# Fitting a minibinder to a charged helical surface

How does a small protein grip a surface rich in charges and hydroxyl groups? Polar side chains give up contact with water when an interface forms, so a binder must offer them well-placed partners while also covering the nonpolar patches between them. That is the problem posed by this site on a predicted transcriptional regulator from Azospirillaceae.

Target sequence: MNDSTTDNHNPSDLGDLEREIMDLVWRRGPVNADAVREMLSRPLKESTVRTVLKRLEEKGYLTHDVEGRTFIYRAAQGRDRVAARAVKRIVDWFCGGSAEDVVVGMVETDMLTPEQLQALAEKIEQARKRGK

Starting binder, 76 residues: MPLSIEERFIRTLRRVIRRHGLRAGDKERFLSSDILYEFMDEFFDEVDDDGLSPEAEEAFYELMMELLDRVFEELQ

This is the structural model for those sequences.
């Protein structure tokens, strides 16, 4: 249902602060807003941090539970799934949906060596043999 | 003389927009960047140094989204 209407997980909607917070949540597991504010690289008002968390939840990146009077946030999606969607968005924007063109371009511009490509291909084949 | 919360929101937002040179087509760039949170932090610093209840934060978020649309529609 949600996939047919909108993609609430469009990576172009995440700024640097939002990505920092997602990294904190993925690394630390469930956290409240105070914990997030204390771990951030720059000072922000508590109300600002809670607004960022609310916005991340509305975008589908977080969910919360209630403990007493406090929201406890956790990731709604894993880092790998979010990263995969970000790569797909780049492919769609710049390469007309051709992931092959992205990879070839990375090799041609020395962003990805042929050795790295071979190592990735081996990891992909191993994953396919495990069946999921 | 105290400005309404809406007037303070609009004033702060226009200041941040001008600081970053944003134009009418830049709403999505604003929303997906650190500029949004720079604005929010300045606004919350101006209107509530004592913190907000969760209910008040919800109301501010809804107000924010409505006012953002208006301000960006009015830009050149």
């Amino acid at each position: 249902m949600n996939d047919s209407t909108t993609d609430n997980h469009n990576p172009s909607d995440l700024g640097d602060l939002e990505r920092e917070i997602m990294d904190l949540v993925w690394r630390r597991g469930p956290v409240n807003a105070d914990a997030v504010r204390e771990m951030l690289s720059r000072p922000l008002k508590e109300s600002t941090v809670r607004t960022v968390l609310k916005r991340l939840e509305e975008k589908g990146y977080l969910t919360h539970d209630v403990e007493g009077r406090t929201f406890i946030y956790r990731a709604a999606q894993g880092r790998d799934r979010v990263a995969a969607r970000a790569v797909k968005r780049i492919v769609d924007w710049f390469c007309g949906g051709s992931a092959e063109d992205v990879v070839v371009g990375m090799v041609e511009t020395d962003m990805l060596t042929p050795e790295q490509l071979q190592a990735l291909a081996e990891k992909i084949e191993q994953a396919r043999k495990r069946g999921k | 003389m105290p400005l309404s919360i809406e007037e303070r929101f609009i004033r702060t937002l226009r200041r941040v927009i001008r600081r970053h040179g944003l134009r009418a087509g830049d709403k999505e760039r604003f929303l997906s960047s650190d500029i949004l949170y720079e604005f929010m932090d300045e606004f919350f610093d101006e209107v509530d140094d004592d913190g907000l209840s969760p209910e008040a934060e919800e109301a501010f978020y809804e107000l924010m989204m409505e006012l953002l649309d208006r301000v960006f529609e009015e830009l050149q």

Every structure here is computed, and every verdict on binding comes from scoring those modelled interfaces rather than from measurement. Each design adds mutations to the baseline, the best binder so far, and is compared with it.

## D41W

Binder Asp41 hydrogen-bonds to the target's Thr48 and Lys45 backbone while resting against Leu44 and Lys45. What happens when it becomes tryptophan?

Predicted affinity decreases sharply, and no reliable bound arrangement emerges. A bulky indole probably cannot fit here or accept the hydrogen bonds that the small carboxylate does.

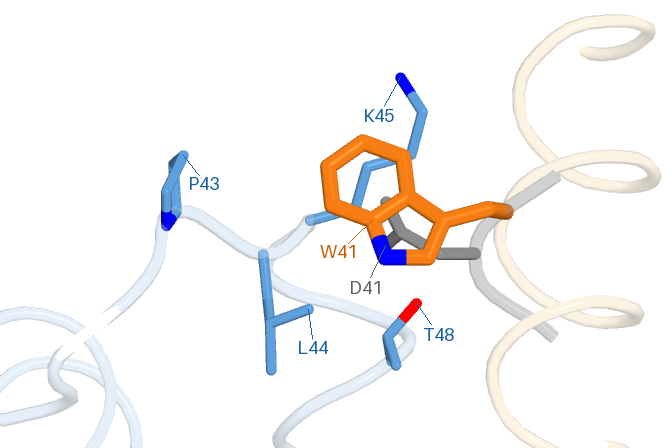
D41W near target Leu44, Lys45 and Thr48, with the old side chain gray, the new one orange and target residues blue. Dashes in these pictures mark polar contacts in a single prediction; the text counts only contacts that most of the models share.

## L31R+S32I+M40F+E57R

Binder Leu31 and Ser32 make backbone hydrogen bonds to target Arg55 and Gly15, respectively. Met40 lies against target Thr51, while Glu57 bonds to target Ser47 and pairs with Arg50. How does replacing all four fare?

This design is predicted to bind far more weakly, and its placement is uncertain. Putting arginine opposite Arg50 could turn attraction into repulsion, but no mutation can be singled out.

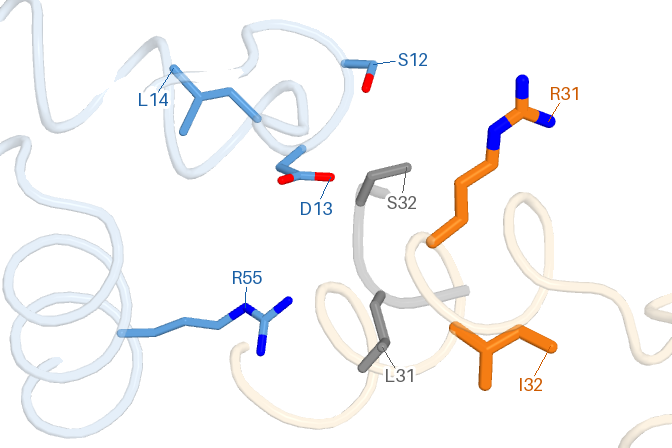
L31R and S32I, overlaid on the baseline's pose, near target Asp13, Leu14 and Arg55.

## L31R+L36Y+D45N+E58I

Binder Leu31 and Leu36 both meet target Arg55, while Asp45 and Glu58 form salt bridges with target Lys45 and Lys54. What does exchanging these four do?

Predicted affinity is essentially unchanged, so the baseline stays. Arg31 pairs with target Glu58 but sits near the like-charged Arg55. Asn45 still contacts Lys45, while Tyr36 and Ile58 only graze the target. Gains and losses may cancel.

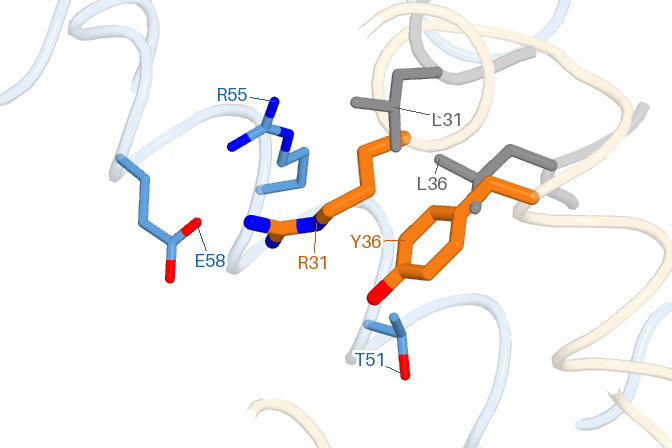
L31R and L36Y beside target Thr51, Arg55 and Glu58.

## Y37M+L52F

Binder Tyr37 nestles among target Leu17, Glu18, Val52 and Arg55, hydrogen-bonding to Glu18; binder Leu52 just brushes target Arg50. How do methionine and phenylalanine compare?

The pair is expected to reduce affinity, and the model finds no dependable pose. Losing the well-connected tyrosine is the likelier cause, though L52F is not tested separately.

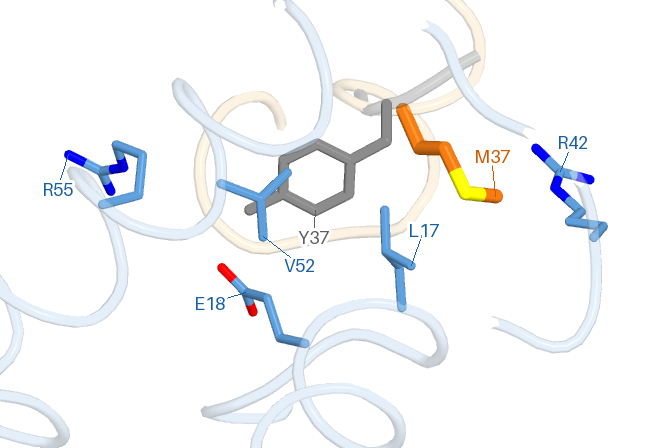
Y37M among target Leu17, Glu18, Val52 and Arg55.

## D34Y

Binder Asp34 bonds to the backbone of target Asp16 and Leu17 and pairs with Arg42, despite Asp16's nearby negative charge. What follows from a tyrosine here?

The design is expected to be a weaker binder, with no trustworthy docking. The backbone bonds and salt bridge are probably worth more than relief from that repulsion.

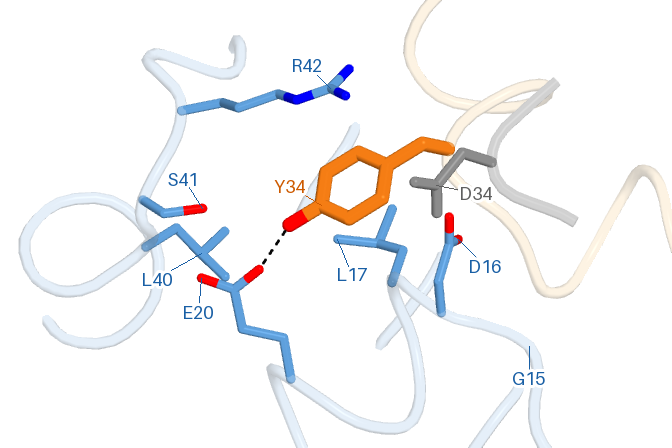
D34Y near target Asp16, Leu17 and Arg42.

## F44Y

Binder Phe44 rests on target Ser47 and Thr48. Does adding a hydroxyl matter?

It is expected to enhance affinity, and F44Y joins the baseline. Tyr44 keeps both contacts and adds a hydrogen bond to target Thr51, which plausibly explains the gain: the ring supplies packing while its tip meets a polar partner.

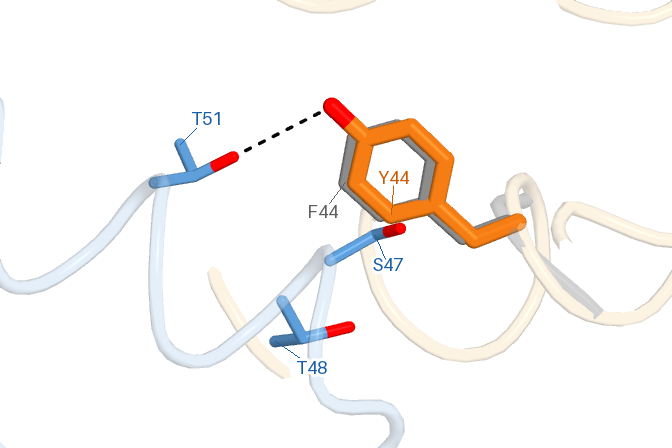
F44Y beside target Ser47, Thr48 and Thr51.

## Y61Q

Binder Tyr61, on helix 4, spreads across target Thr51, Lys54, Arg55 and Glu58, hydrogen-bonding to the last. How does glutamine do?

It comes out behind in the prediction. Gln61 bonds to Thr51 and touches Lys54 but no longer reaches Arg55 or Glu58. A slender amide probably cannot replace the ring's broad coverage.

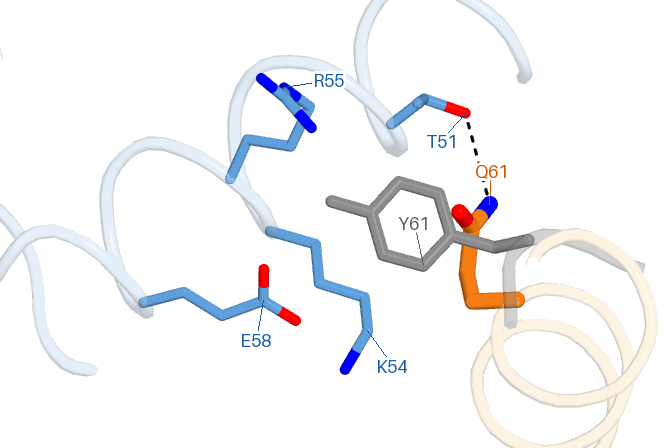
Y61Q facing target Thr51, Lys54, Arg55 and Glu58.

## D41Y+Y44L+D49W+Y61S

Binder Asp41, Tyr44 and Tyr61 hydrogen-bond to target Thr48, Thr51 and Glu58, respectively, while Asp49 has no lasting contact. What comes of changing them together?

Predicted affinity falls steeply, and the binder has no convincing position. Several polar anchors and the original rings disappear at once, so the damage may be shared.

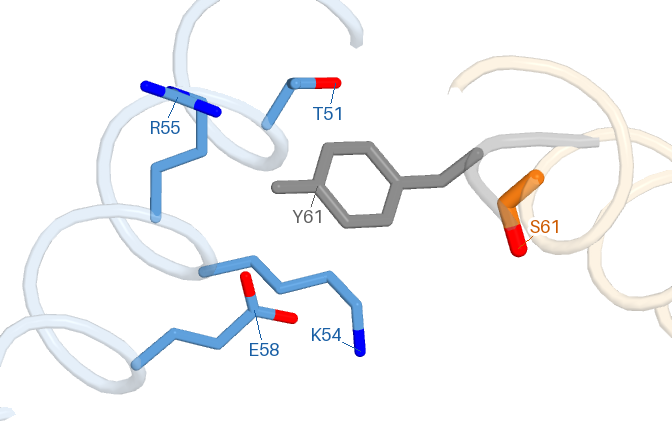
Y61S, overlaid on the baseline's pose, near target Thr51, Lys54, Arg55 and Glu58.

## L36F+P54K

Binder Leu36 leans on target Arg55, and Pro54, in helix 4, makes no persistent contact. What do phenylalanine and lysine bring?

This design is predicted to bind more tightly and becomes the baseline. Phe36 stays against Arg55, while binder Lys54 skims target Arg69 and Phe71. An aromatic face suits arginine, and removing proline may alter the helix favorably, but their contributions cannot be separated.

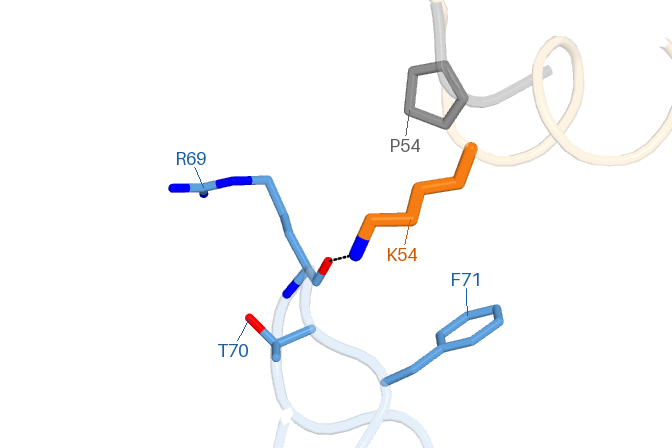
P54K near target Arg69, Thr70 and Phe71.

## E66R

Binder Glu66, on helix 4, has no stable contact with the target. What does reversing its charge do?

Predicted affinity increases, and E66R is carried forward. Arg66 makes no stable contact either, so the interface does not explain the gain. An effect on the acidic binder's own charge balance is possible.

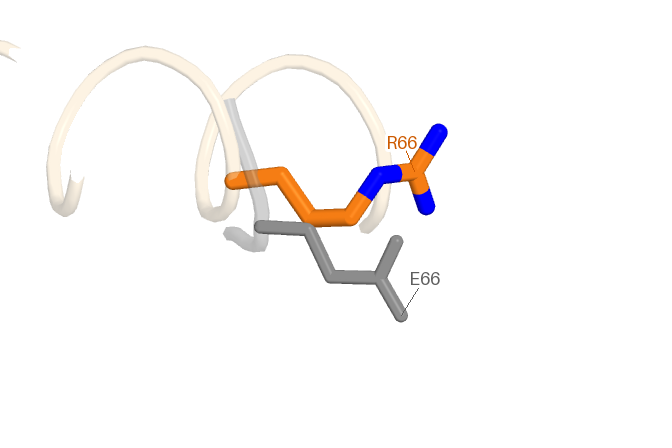
E66R, with no target residue close enough to be drawn.

## S32R

In the current baseline, binder Ser32 hydrogen-bonds to target Glu18, Lys59 and the Asp13 backbone. How does arginine fare among them?

It is expected to be a much weaker binder. Arg32 loses those bonds and only brushes Asp13 and Gly15. Despite the nearby acids, this spot seems to need a short polar side chain.

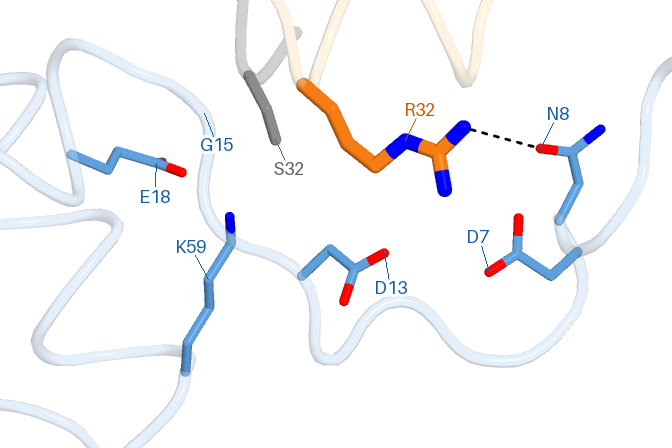
S32R near target Asp13, Gly15, Glu18 and Lys59.

## A24R+M40V

Neither Ala24 in helix 2 nor Met40 in helix 3 now contacts the target consistently. What happens with arginine and valine?

The design is predicted to bind more weakly. Val40 settles against target Thr48 and Thr51, while Arg24 finds no partner. Elsewhere, binder Ser32 loses its bonds to target Glu18 and Lys59, and binder Glu38 its salt bridge to target Arg42. Which mutation is responsible is unclear.

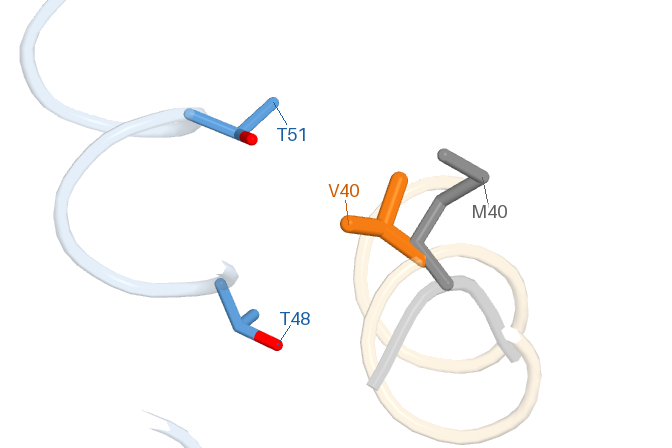
M40V beside target Thr48 and Thr51.

## D45Y

Binder Asp45 now lies against target Lys45 without a salt bridge. What is the effect of an aromatic ring here?

Predicted affinity drops substantially. Tyr45 still touches Lys45, but the same Ser32 and Glu38 interactions disappear. Extra bulk or lost charge may shift the binder; the local contact alone explains little.

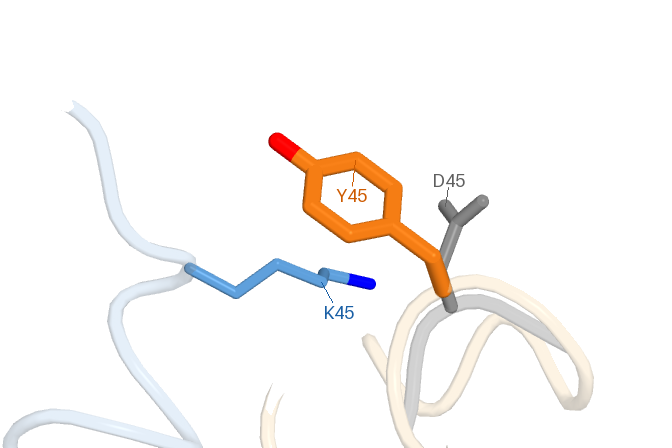
D45Y beside target Lys45.

## D45Q

What if binder Asp45, against target Lys45, becomes a polar glutamine?

This too comes out far behind in the prediction. Gln45 keeps the contact, and those Ser32 and Glu38 interactions vanish again. Since asparagine was tolerated in an earlier combination, length may matter as well as charge.

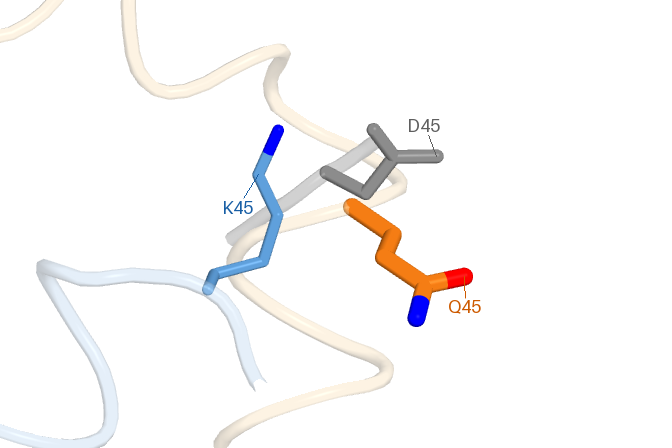
D45Q beside target Lys45.

## Y44F+D45E

Binder Tyr44 covers target Lys45, Ser47 and Thr48 and bonds to Thr51, while Asp45 touches Lys45. How does removing the hydroxyl and lengthening the acid turn out?

The combination is expected to reduce affinity greatly. Phe44 keeps the packing but loses the hydrogen bond, and Glu45 forms a salt bridge with Lys45. The result fits both tyrosine's earlier advantage and a preference for a short residue at 45, without isolating either.

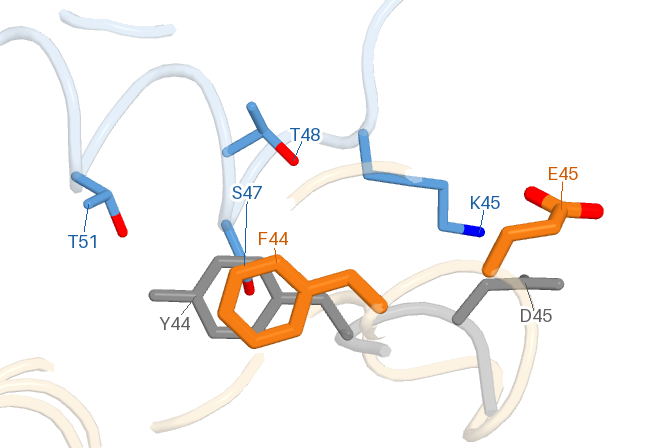
Y44F and D45E near target Lys45, Ser47, Thr48 and Thr51.

## M65K

Binder Met65, on helix 4, only grazes target Arg55. What does lysine do there?

The design is predicted to bind much more weakly, although Lys65 pairs with target Glu58. Ser32 and Glu38 again lose interactions. A positive charge near Arg55, or poorer packing within the binder, may outweigh the new salt bridge.

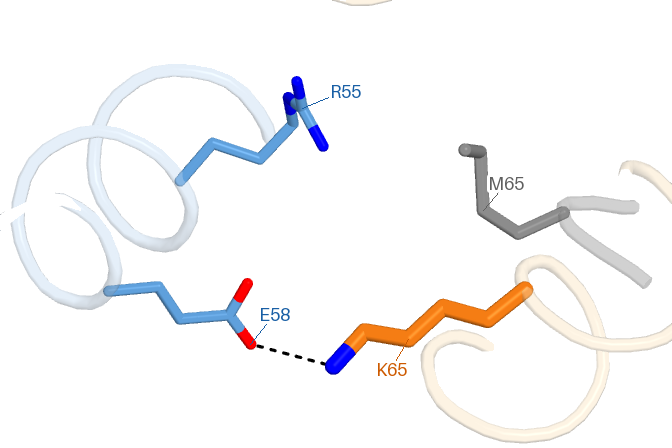
M65K near target Arg55 and Glu58.

## Y37F

Binder Tyr37 now contacts target Leu17, Glu18, Thr51, Val52 and Arg55, with hydrogen bonds to Glu18 and Arg55. What changes without its hydroxyl?

Predicted affinity decreases steeply. Phe37 retains only the nonpolar Leu17 and Val52, and binder Leu31 and Asp34 lose hydrogen bonds too. The hydroxyl appears to tie the ring to the pocket's charged edge, a job methionine could not do either.

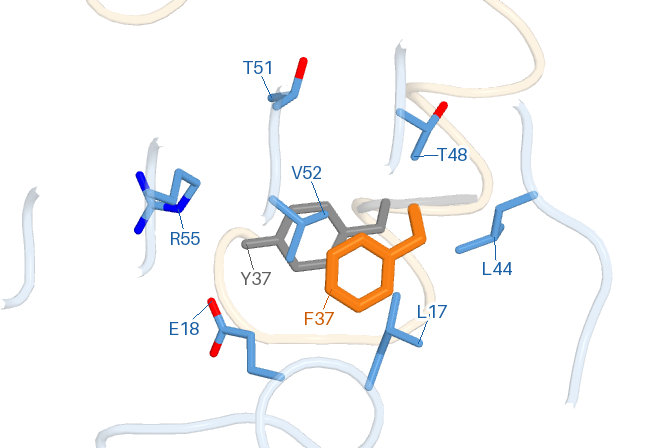
Y37F among target Leu17, Glu18, Val52 and Arg55.

## F39Q+M40V+E58D+L68I

Binder Phe39, Met40 and Leu68 have no regular target contacts, while binder Glu58 pairs with target Lys54. What is the result of mutating all four?

The design comes out ahead in the prediction and becomes the baseline. Val40 sits against target Thr48 and Thr51, Asp58 just reaches Lys54, and Gln39 and Ile68 remain out of contact. Binder Asp49 now engages target Lys45 and Ser47, although Tyr44 loses its bond to Thr51. The helices may have settled differently. M40V also appeared in a design predicted to be weaker, so it cannot take the credit alone.

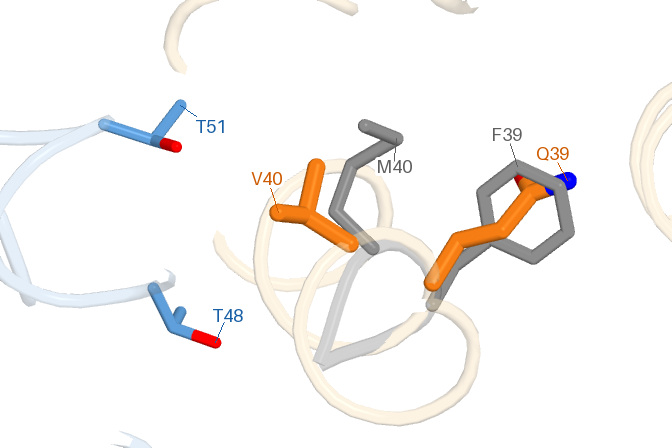
M40V and F39Q, with target Thr48 and Thr51.

## L31N+D41E+L52K+E57Q

Binder Leu31 lies against target Arg55, Asp41 bonds to target Thr48 and the Lys45 backbone, Leu52 grazes target Ser47, and Glu57 bonds to Ser47 and pairs with Arg50. How do these four mutations fare?

They are expected to reduce affinity, so the baseline stands. Asn31 keeps a backbone bond to Arg55 but loses the packing, Glu41 preserves its hydrogen bonds, and Lys52 has no steady partner. Gln57 makes only a hydrogen bond to Arg50, and binder Asp49 loses contacts with Lys45 and Ser47. These losses probably add up.

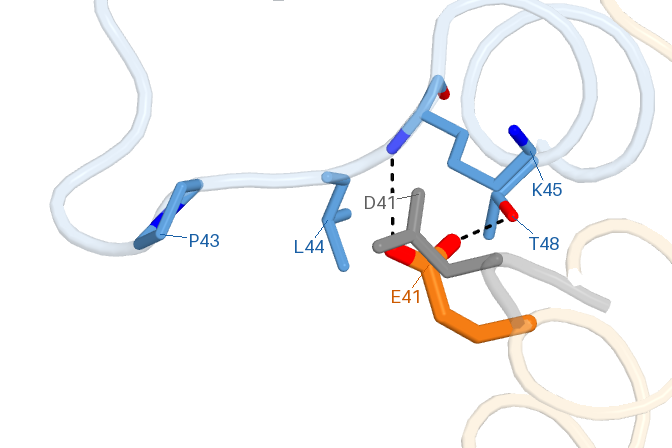
D41E near target Leu44, Lys45 and Thr48.

## The resulting binder

The best design carries L36F+F39Q+M40V+F44Y+P54K+E58D+E66R+L68I. It is predicted to bind far more tightly than the starting binder, with a confidently modelled interface.

Final sequence: MPLSIEERFIRTLRRVIRRHGLRAGDKERFLSSDIFYEQVDEFYDEVDDDGLSKEAEDAFYELMMRLIDRVFEELQ

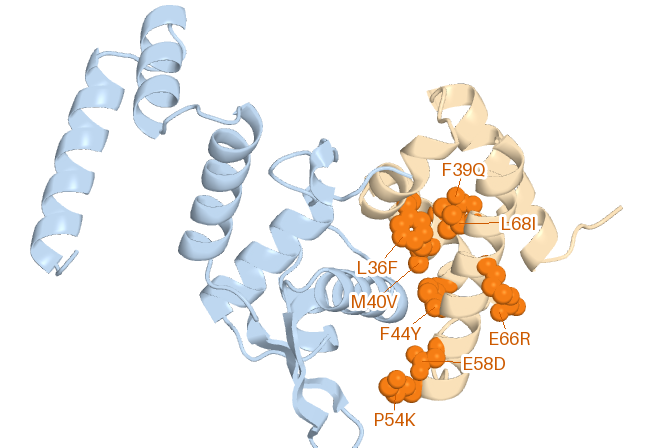
The final complex, with the target pale blue, the binder pale orange and side chains that differ from the start as orange spheres.

## What does this target want from a binder?

The predictions favor tyrosines that combine packing with hydrogen bonding. Binder Tyr37 covers target Leu17 and Val52 while bonding to Glu18, and Tyr61 spans target Thr51, Lys54 and Arg55 while bonding to Glu58. Tyrosine is also preferred at 44, although its bond to Thr51 does not persist in the final model.

Around these rings, they favor short polar residues: binder Ser32 by target Asp13 and Lys59, Asp34 by Leu17 and Arg42, Asp41 by the Lys45 backbone and Thr48, and Asp45 by Lys45. Binder Asp49 and Glu57 add acidic partners for Lys45 and Arg50. Phe36 against target Arg55 and Val40 against Thr48 and Thr51 fit well, though their support comes only from combinations.

The predictions argue against larger side chains at binder positions 32, 34, 41 and 45, against giving up the hydroxyl at 37 or the ring at 61, and against lysine at 65. A new salt bridge alone is no assurance of higher predicted affinity.